Engineer: The target is an MmgE/PrpD family protein from the Sinorhizobium/Ensifer group, possibly just one domain of it: MHGISAEMVAVLTDAEIDMLRRVFEAICIEYDIPREGTRAEHLARFLMAAFSGSLSTEKSLLAAAHSFYLHHIADP

The starting binder is a nanobody: QVQLVESGGGLVQAGGSLRLSCAASGSISSFDNVGWYRQAPGKQRELVAVIFIGGSTKYADSVEGRSTISSDNAKNTVYLQLSSLKPEDTAVYYCNASYIDLRHSARRYNYWGQGTQVTVSS

This is the structural model for those sequences.
Amino acid sequence: MHGISAEMVAVLTDAEIDMLRRVFEAICIEYDIPREGTRAEHLARFLMAAFSGSLSTEKSLLAAAHSFYLHHIADP
Amino acid sequence: QVQLVESGGGLVQAGGSLRLSCAASGSISSFDNVGWYRQAPGKQRELVAVIFIGGSTKYADSVEGRSTISSDNAKNTVYLQLSSLKPEDTAVYYCNASYIDLRHSARRYNYWGQGTQVTVSS
């Protein structure tokens, strides 16, 4: 793991990353998404984009992820 | 491995402008954010500006209102436009691309360029 140092100002805090991780895990459980594979990759990228766009809370990110899956993924 | 190459630095008089470029060897859309940092002699490296994959931007207070970060994904290049330059802006400017792997313990990956010198004379 290179490129991270104690002197670098973090763009995302550990608390923010922990929150994103909790949302990721909760949604994977809810929709039975395997950790490996393109669906997990898609969810992770969606959460990062949603967080960096306008959403900042665990509740808002959970709501966005549920809505996304109900409208875009639930129809295989 | 991803390579980042900065360019556009140089000597400029106070009040002047520069555009810095950060060219990536791979797709910049693969990262969660790409940004610019600077380090003046004897100082810690600090964030200047960052653009996120979602399109939002953040700026350090010291450059707010006189800088613009933007990306050209087709050219895999991120730009930092600096205006109204001050001697306090003198530093080496570094490009950083960052990725967080939420699937695997939220591991952080950072890739740095070699830096480009900006010198602002009074």
């Amino acid at each position: 793991m290179h490129g991270i140092s104690a002197e670098m100002v973090a763009v995302l805090t550990d608390a923010e990353i922990d929150m994103l991780r909790r949302v990721f895990e909760a949604i994977c459980i809810e929709y039975d998404i395997p950790r490996e594979g393109t669906r997990a990759e898609h969810l992770a990228r969606f959460l990062m984009a949603a967080f960096s766009g306008s959403l900042s809370t665990e509740k808002s990110l959970l709501a966005a992820a549920h809505s996304f899956y109900l409208h875009h993924i639930a129809d295989p | 491995q991803v390579q980042l190459v900065e360019s556009g630095g140089g000597l400029v008089q106070a009040g002047g402008s520069l555009r810095l470029s950060c060219a990536a060897s791979g797709s910049i859309s693969s990262f969660d954010n790409v940004g610019w940092y600077r380090q003046a002699p004897g100082k810690q490296r600090e964030l200047v500006a960052v653009i996120f994959i979602g399109g939002s931007t953040k700026y350090a207070d010291s450059v707010e209102g006189r800088s613009t970060i933007s990306s050209d994904n087709a050219k895999n290049t991120v730009y930092l436009q600096l205006s109204s330059l001050k001697p306090e802006d003198t530093a080496v400017y570094y490009c950083n691309a960052s990725y967080i792997d939420l699937r695997h313990s939220a591991r952080r990956y950072n890739y740095w360029g070699q830096g480009t010198q900006v010198t602002v004379s009074s």

How does it sit?

Analyst: The structures are computed rather than measured, as is every verdict on whether binding rises, falls or holds. Numbering runs sequentially along each chain, with no antibody scheme.

The binder lies against a largely helical surface. In CDR3, I100 contacts target L12 and I17, while L102 rests on target L20, F24, A44 and M48. R103 and H104 engage target E36, and R108 pairs with target D14. In CDR2, F52 and I53 meet target V11, M48, A49 and S52, while G54 and S56 hydrogen-bond with that serine. CDR1 puts D32 against target M48.

Engineer: With that as the template, the first variant is F52->I + Y99->R. F52 lies against target V11 and S52; Y99 has no stable contact. Is binding enhanced?

Analyst: No, it is predicted to be diminished. I52 only grazes target S52, and the binder's S56 and R103 each lose a hydrogen bond, though S30 gains one to target R45. R99 brushes that same arginine. Isoleucine may lack the ring's reach, but either mutation could be responsible.

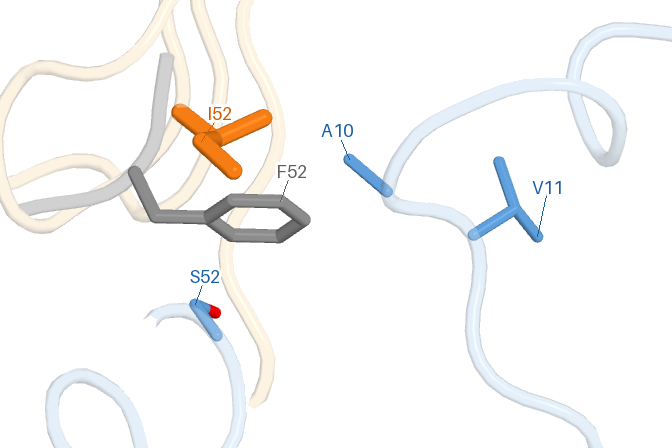
F52->I beside target A10, V11 and S52, with the old side chain gray, the new one orange and target residues blue. These views use one predicted model apiece and draw its polar contacts as dashes; some don't hold up in repeat predictions, and the text doesn't count them.

Engineer: In Y99->K + R108->L, the tyrosine has no steady partner, while R108 bonds to target D14 and the L12 backbone and touches I17. Does this weaken or strengthen binding?

Analyst: It weakens predicted binding. L108 finds target M8 but cannot replace the salt bridge, and K99 sits near target R45, another positive charge. Both changes plausibly worsen the electrostatics.

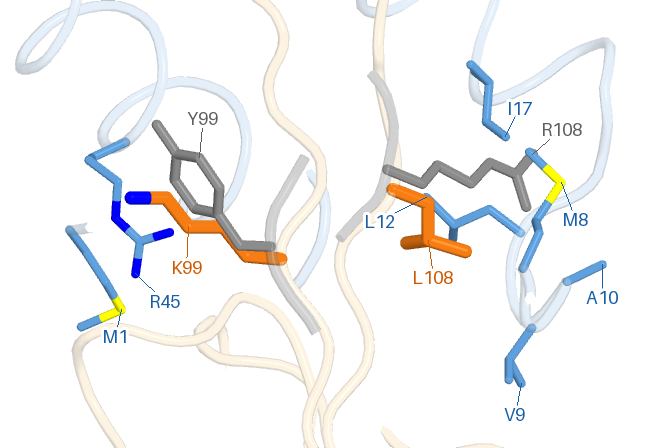
R108->L and Y99->K with target M8, L12, I17 and R45.

Engineer: S29 just brushes target R45, and R107 has no lasting contact. What happens to binding with S29->Q + R107->W?

Analyst: It likely goes down. Q29 still only brushes R45 and W107 finds no partner, so the contacts don't explain the drop.

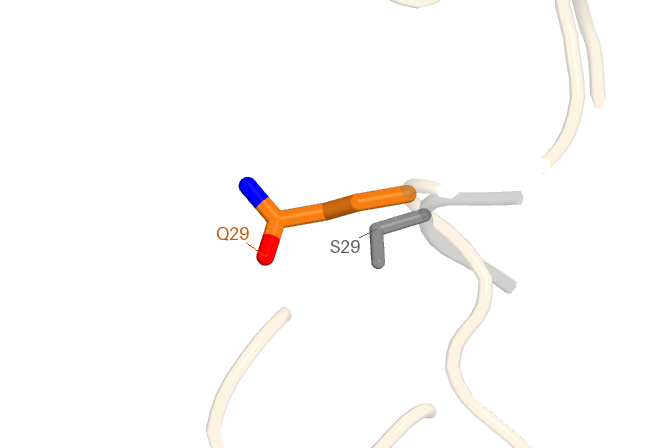
S29->Q, with no target residue near enough to draw.

Engineer: N33->R + R108->S replaces a residue that grazes target V11 and the arginine paired with target D14. Is binding enhanced?

Analyst: No, it is predicted to be greatly diminished, with no reliable placement of the binder. Serine cannot supply the salt bridge, and a long arginine at 33 may crowd the interface. The template stays.

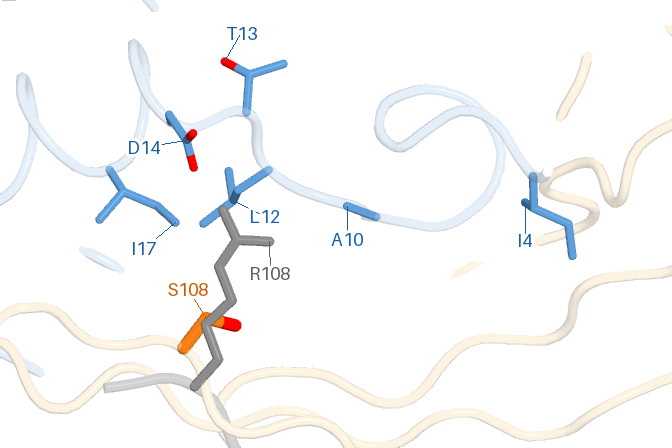
R108->S near target L12, D14 and I17.

Engineer: F31 has no stable contact, while L102 rests on target L20, F24, A44 and M48. Does F31->K + L102->M weaken or strengthen binding?

Analyst: It weakens it sharply in the prediction. M102 keeps most of those neighbors but loses target M48, and K31 grazes the positive target R45. Flexible methionine may fit less snugly, though removing F31 could also unsettle CDR1.

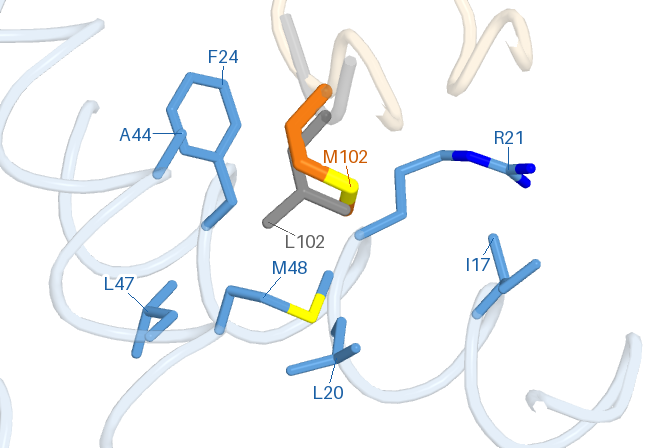
L102->M among target L20, F24, A44 and M48.

Engineer: S56 hydrogen-bonds to the target S52 backbone. R103 touches target F24 and A40, bonds to R35 and forms a salt bridge with E36. What happens with S56->Y + R103->Q?

Analyst: Binding likely stays put, so the template is unchanged. Y56 lies on target S52 and G53. Q103 loses the salt bridge but still contacts target F24, A40 and R35, adding E41 and a hydrogen bond to R21. The binder's L102 and H104 also reach R21. The new contacts may offset the lost ones.

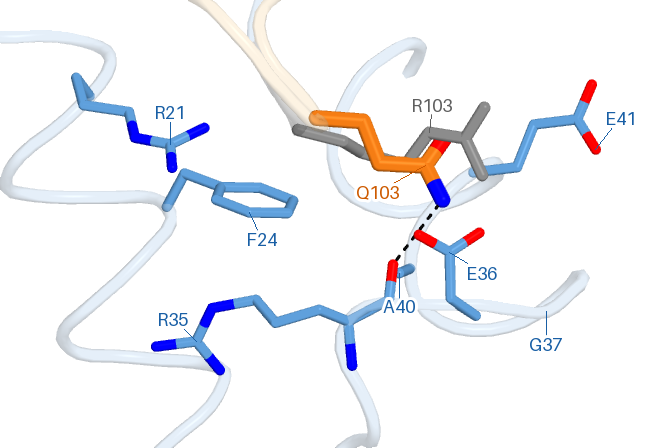
R103->Q with target R21, F24, R35, E36, A40 and E41.

Engineer: S30->Y + L102->Y changes a serine with no steady partner and the leucine on the hydrophobic patch. Is binding enhanced?

Analyst: No, the prediction has it diminished. Y102 reaches target R21 but loses M48, and Y30 merely skims target R45. The binder shifts, with I100 leaving target L12 and R103 leaving target F24. Tyrosine's polar tip may suit this greasy patch poorly.

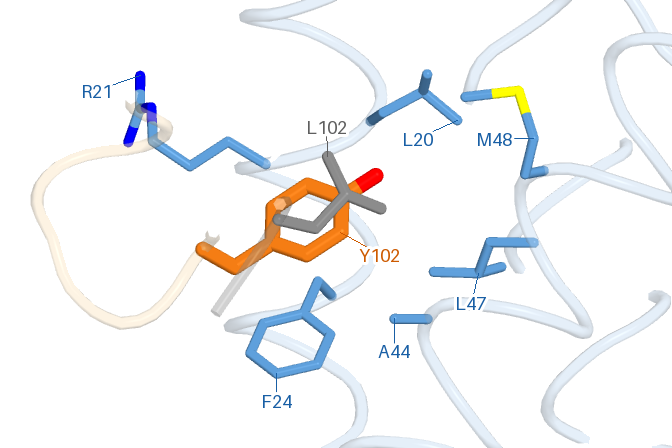
L102->Y among target L20, R21, F24, A44 and M48.

Engineer: S105 lightly touches target R21, and N110 has no consistent contact. Does S105->D + N110->S weaken or strengthen binding?

Analyst: It strengthens predicted binding, and this variant becomes the template. The contacts don't explain why: D105 sits near the like-charged target E25, and S110 only grazes target H2 and I4. An effect on the shape of CDR3 is possible, but neither mutation can be credited alone.

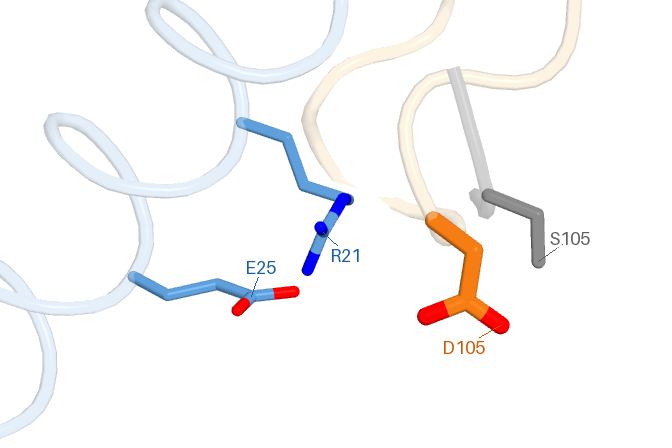
S105->D near target R21 and E25.

Engineer: In this template, D32 lies against target M48, and R103 contacts target F24, R35, E36, A40 and E41. What happens with D32->S + R103->F?

Analyst: Binding likely goes far down, and no dependable pose emerges. Phenylalanine lacks the polar tip that arginine and glutamine both offer near target R35 and E36. Losing D32 may matter too.

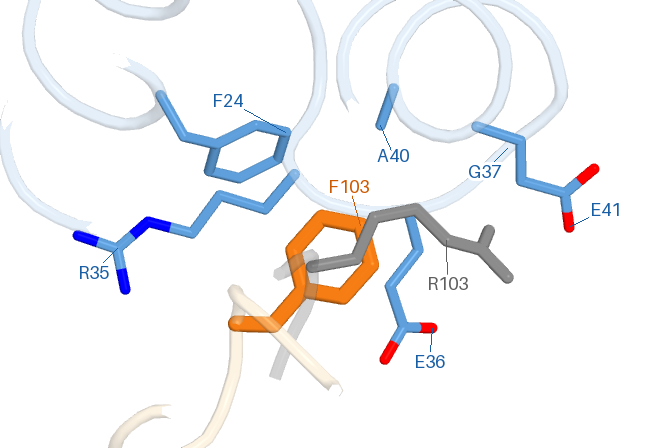
R103->F with target F24, R35, E36, A40 and E41.

Engineer: G54 hydrogen-bonds through its backbone to target S52, and A106 rests on target R21. Is binding enhanced by G54->H + A106->Q?

Analyst: No, it is expected to be much diminished. H54 contacts target A49 in place of that bond, and Q106 hardly reaches R21. The pose moves, pulling I53 off target M48. The CDR2 turn may need glycine's small size or backbone freedom.

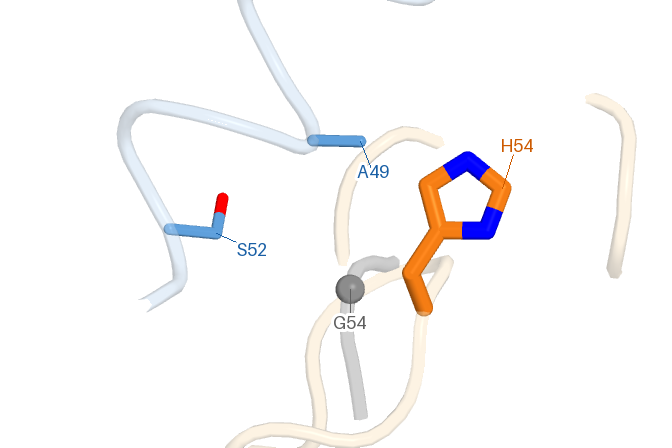
G54->H beside target A49 and S52.

Engineer: D32->P + G54->N alters the residues that meet target M48 and S52. Does it weaken or strengthen binding?

Analyst: It weakens it severely, by prediction, leaving no trustworthy pose. Proline restricts the backbone and could distort CDR1, while even asparagine, which often substitutes for glycine in turns, may be too large here.

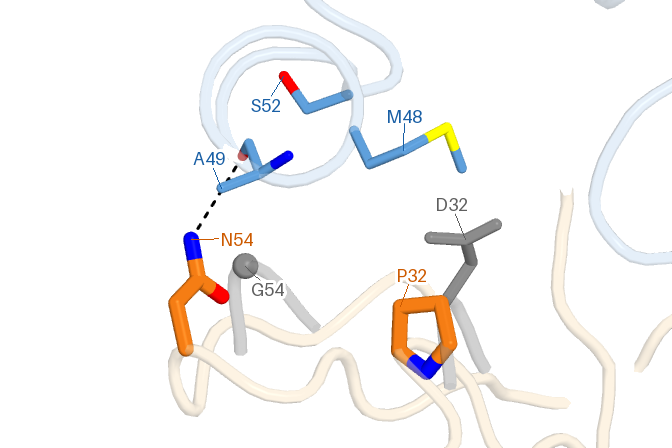
G54->N and D32->P near target M48, A49 and S52.

Engineer: What happens when the same contacts with target M48 and S52 are changed by D32->Y + G54->T?

Analyst: Binding likely falls steeply, again without a credible pose. Branched threonine is a poor stand-in for glycine in a turn, and tyrosine adds bulk beside the target helix. Neither position is changed alone, so their shares remain unclear.

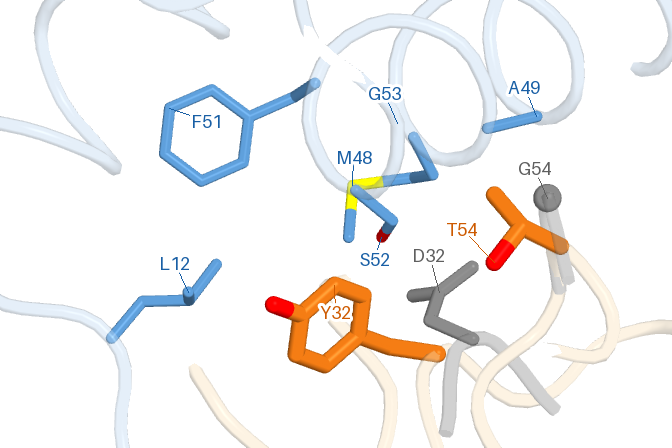
D32->Y and G54->T near target M48, A49, F51 and S52.

Engineer: L102 now contacts target L20, F24, A44, L47 and M48, while S110 skims target H2 and I4. Is binding enhanced by L102->V + S110->M?

Analyst: No, it is predicted to be heavily diminished, and the binder has no settled position. Valine is probably too short to fill the patch, although methionine at 110 may contribute.

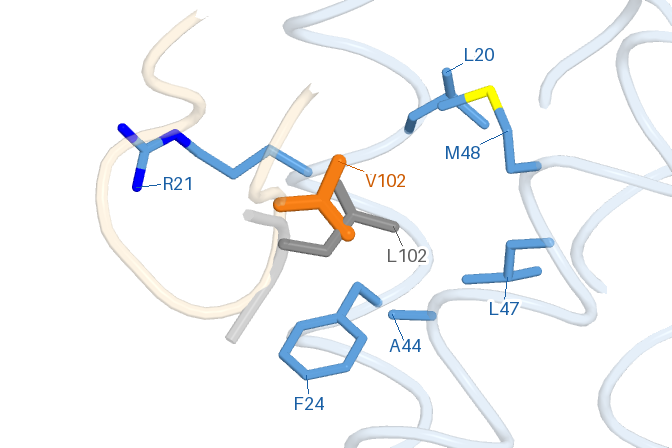
L102->V among target L20, F24, A44, L47 and M48.

Engineer: I100->T + L102->W changes that same leucine and the isoleucine on target L12 and I17. Does it weaken or strengthen binding?

Analyst: It strengthens modelled binding, and this becomes the template. W102 spans target I17, L20, R21, F24, A44 and M48, and its backbone hydrogen-bonds to R21. T100 keeps only target L12. The binder shifts, bringing framework Y37 onto target A6 and moving F52 from target V11 to V9.

Tryptophan's broad, mostly nonpolar ring probably covers the patch better than leucine, and unlike methionine or tyrosine it keeps M48. The smaller threonine may make room for it, so the gain belongs to the pair.

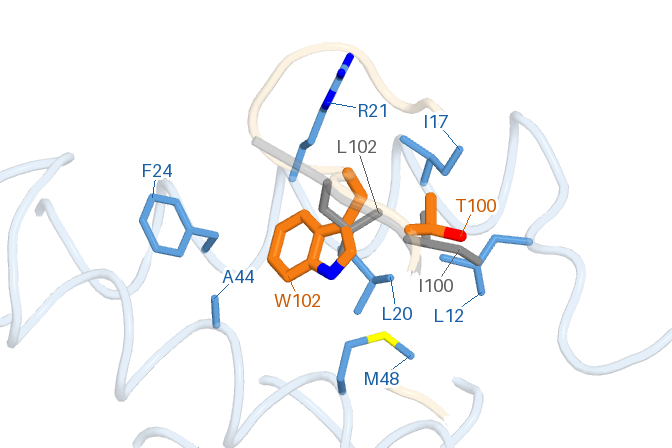
L102->W and I100->T with target L12, I17, L20, R21, F24, A44 and M48, the old binder laid onto the new pose.

Engineer: F52 now lies on target V9 and S52, and W102 covers the hydrophobic patch. What happens with F52->I + W102->L?

Analyst: Binding likely drops a long way. L102 loses target I17 and R21, I52 scarcely reaches target S52, and the pose shifts, taking Y37 off target A6. This fits a need for both rings, without separating their contributions.

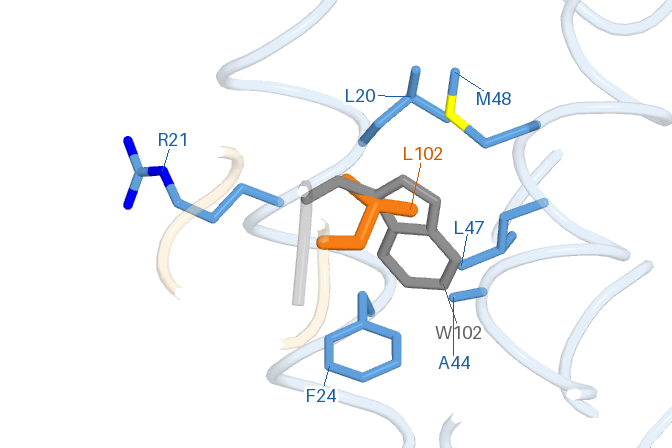
W102->L among target L20, R21, F24, A44 and M48, the old binder laid onto the new pose.

Engineer: I53 contacts target R45, M48 and A49, and T100 touches target L12. Is binding enhanced by I53->V + T100->S?

Analyst: No, it is computed to be greatly diminished. V53 loses R45, and S100 only grazes target L12 and I17. As the binder moves, W102 comes off target M48. Each mutation removes just a methyl group, suggesting a close fit at one or both sites.

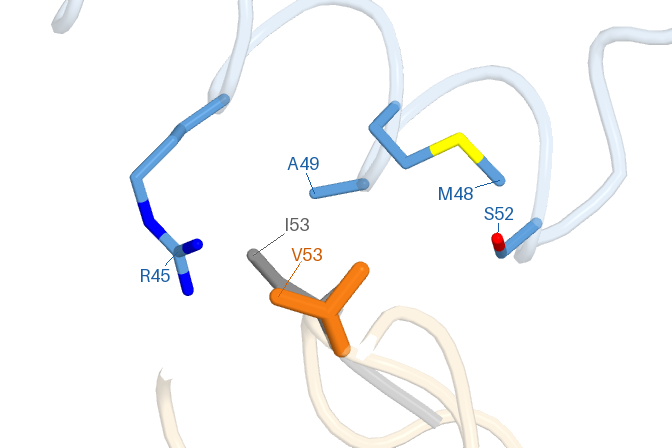
I53->V beside target R45, M48, A49 and S52.

Engineer: I53->E + S56->G replaces that isoleucine and the serine bonded to the target S52 backbone. Does it weaken or strengthen binding?

Analyst: It weakens predicted binding drastically, with no convincing pose. Glutamate would put a charge against nonpolar target M48 and A49, which may cost more than nearby R45 can repay, and glycine removes the bonding hydroxyl.

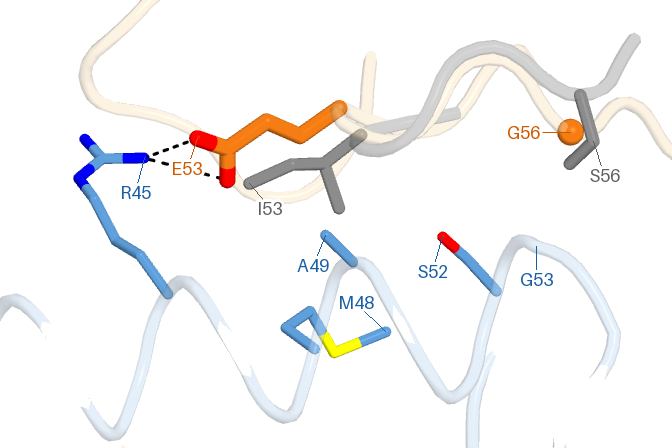
I53->E and S56->G near target R45, M48, A49 and S52.

Engineer: Which design is best overall?

Analyst: The one carrying I100->T + L102->W + S105->D + N110->S, which has a confidently modelled interface and is predicted to bind far better than the start: QVQLVESGGGLVQAGGSLRLSCAASGSISSFDNVGWYRQAPGKQRELVAVIFIGGSTKYADSVEGRSTISSDNAKNTVYLQLSSLKPEDTAVYYCNASYTDWRHDARRYSYWGQGTQVTVSS

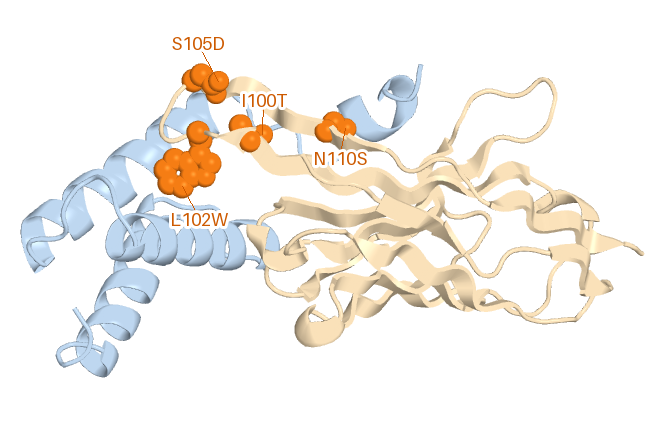
The final complex, with the target pale blue, the binder pale orange and side chains that differ from the start as orange spheres.

Engineer: What does this target want from a binder?

Analyst: The predictions favor a broad hydrophobic side chain on the patch around target L20, F24, A44 and M48, best supplied by W102 with T100 beside it. They favor a long side chain with a polar tip at 103, near target R35 and E36, with H104 bonding to target R21 and E36. D105 and S110 help as a pair, for unclear reasons.

They also favor keeping aromatic F52, hydrophobic I53, G54 and D32 around target M48 to S52, where S56 adds a hydrogen bond. In the final pose, R108 bonds to the backbone of target A6, E7 and V9, and the binder's framework Y37, L47 and W112 cover target A6 and V9.

The changes to avoid are shrinking 53 or 102, adding a side chain at 54, putting charge at 53 or phenylalanine at 103, replacing D32 or R108, and bringing positive charge near target R45. Since the mutations come in pairs, each of these preferences is an inference.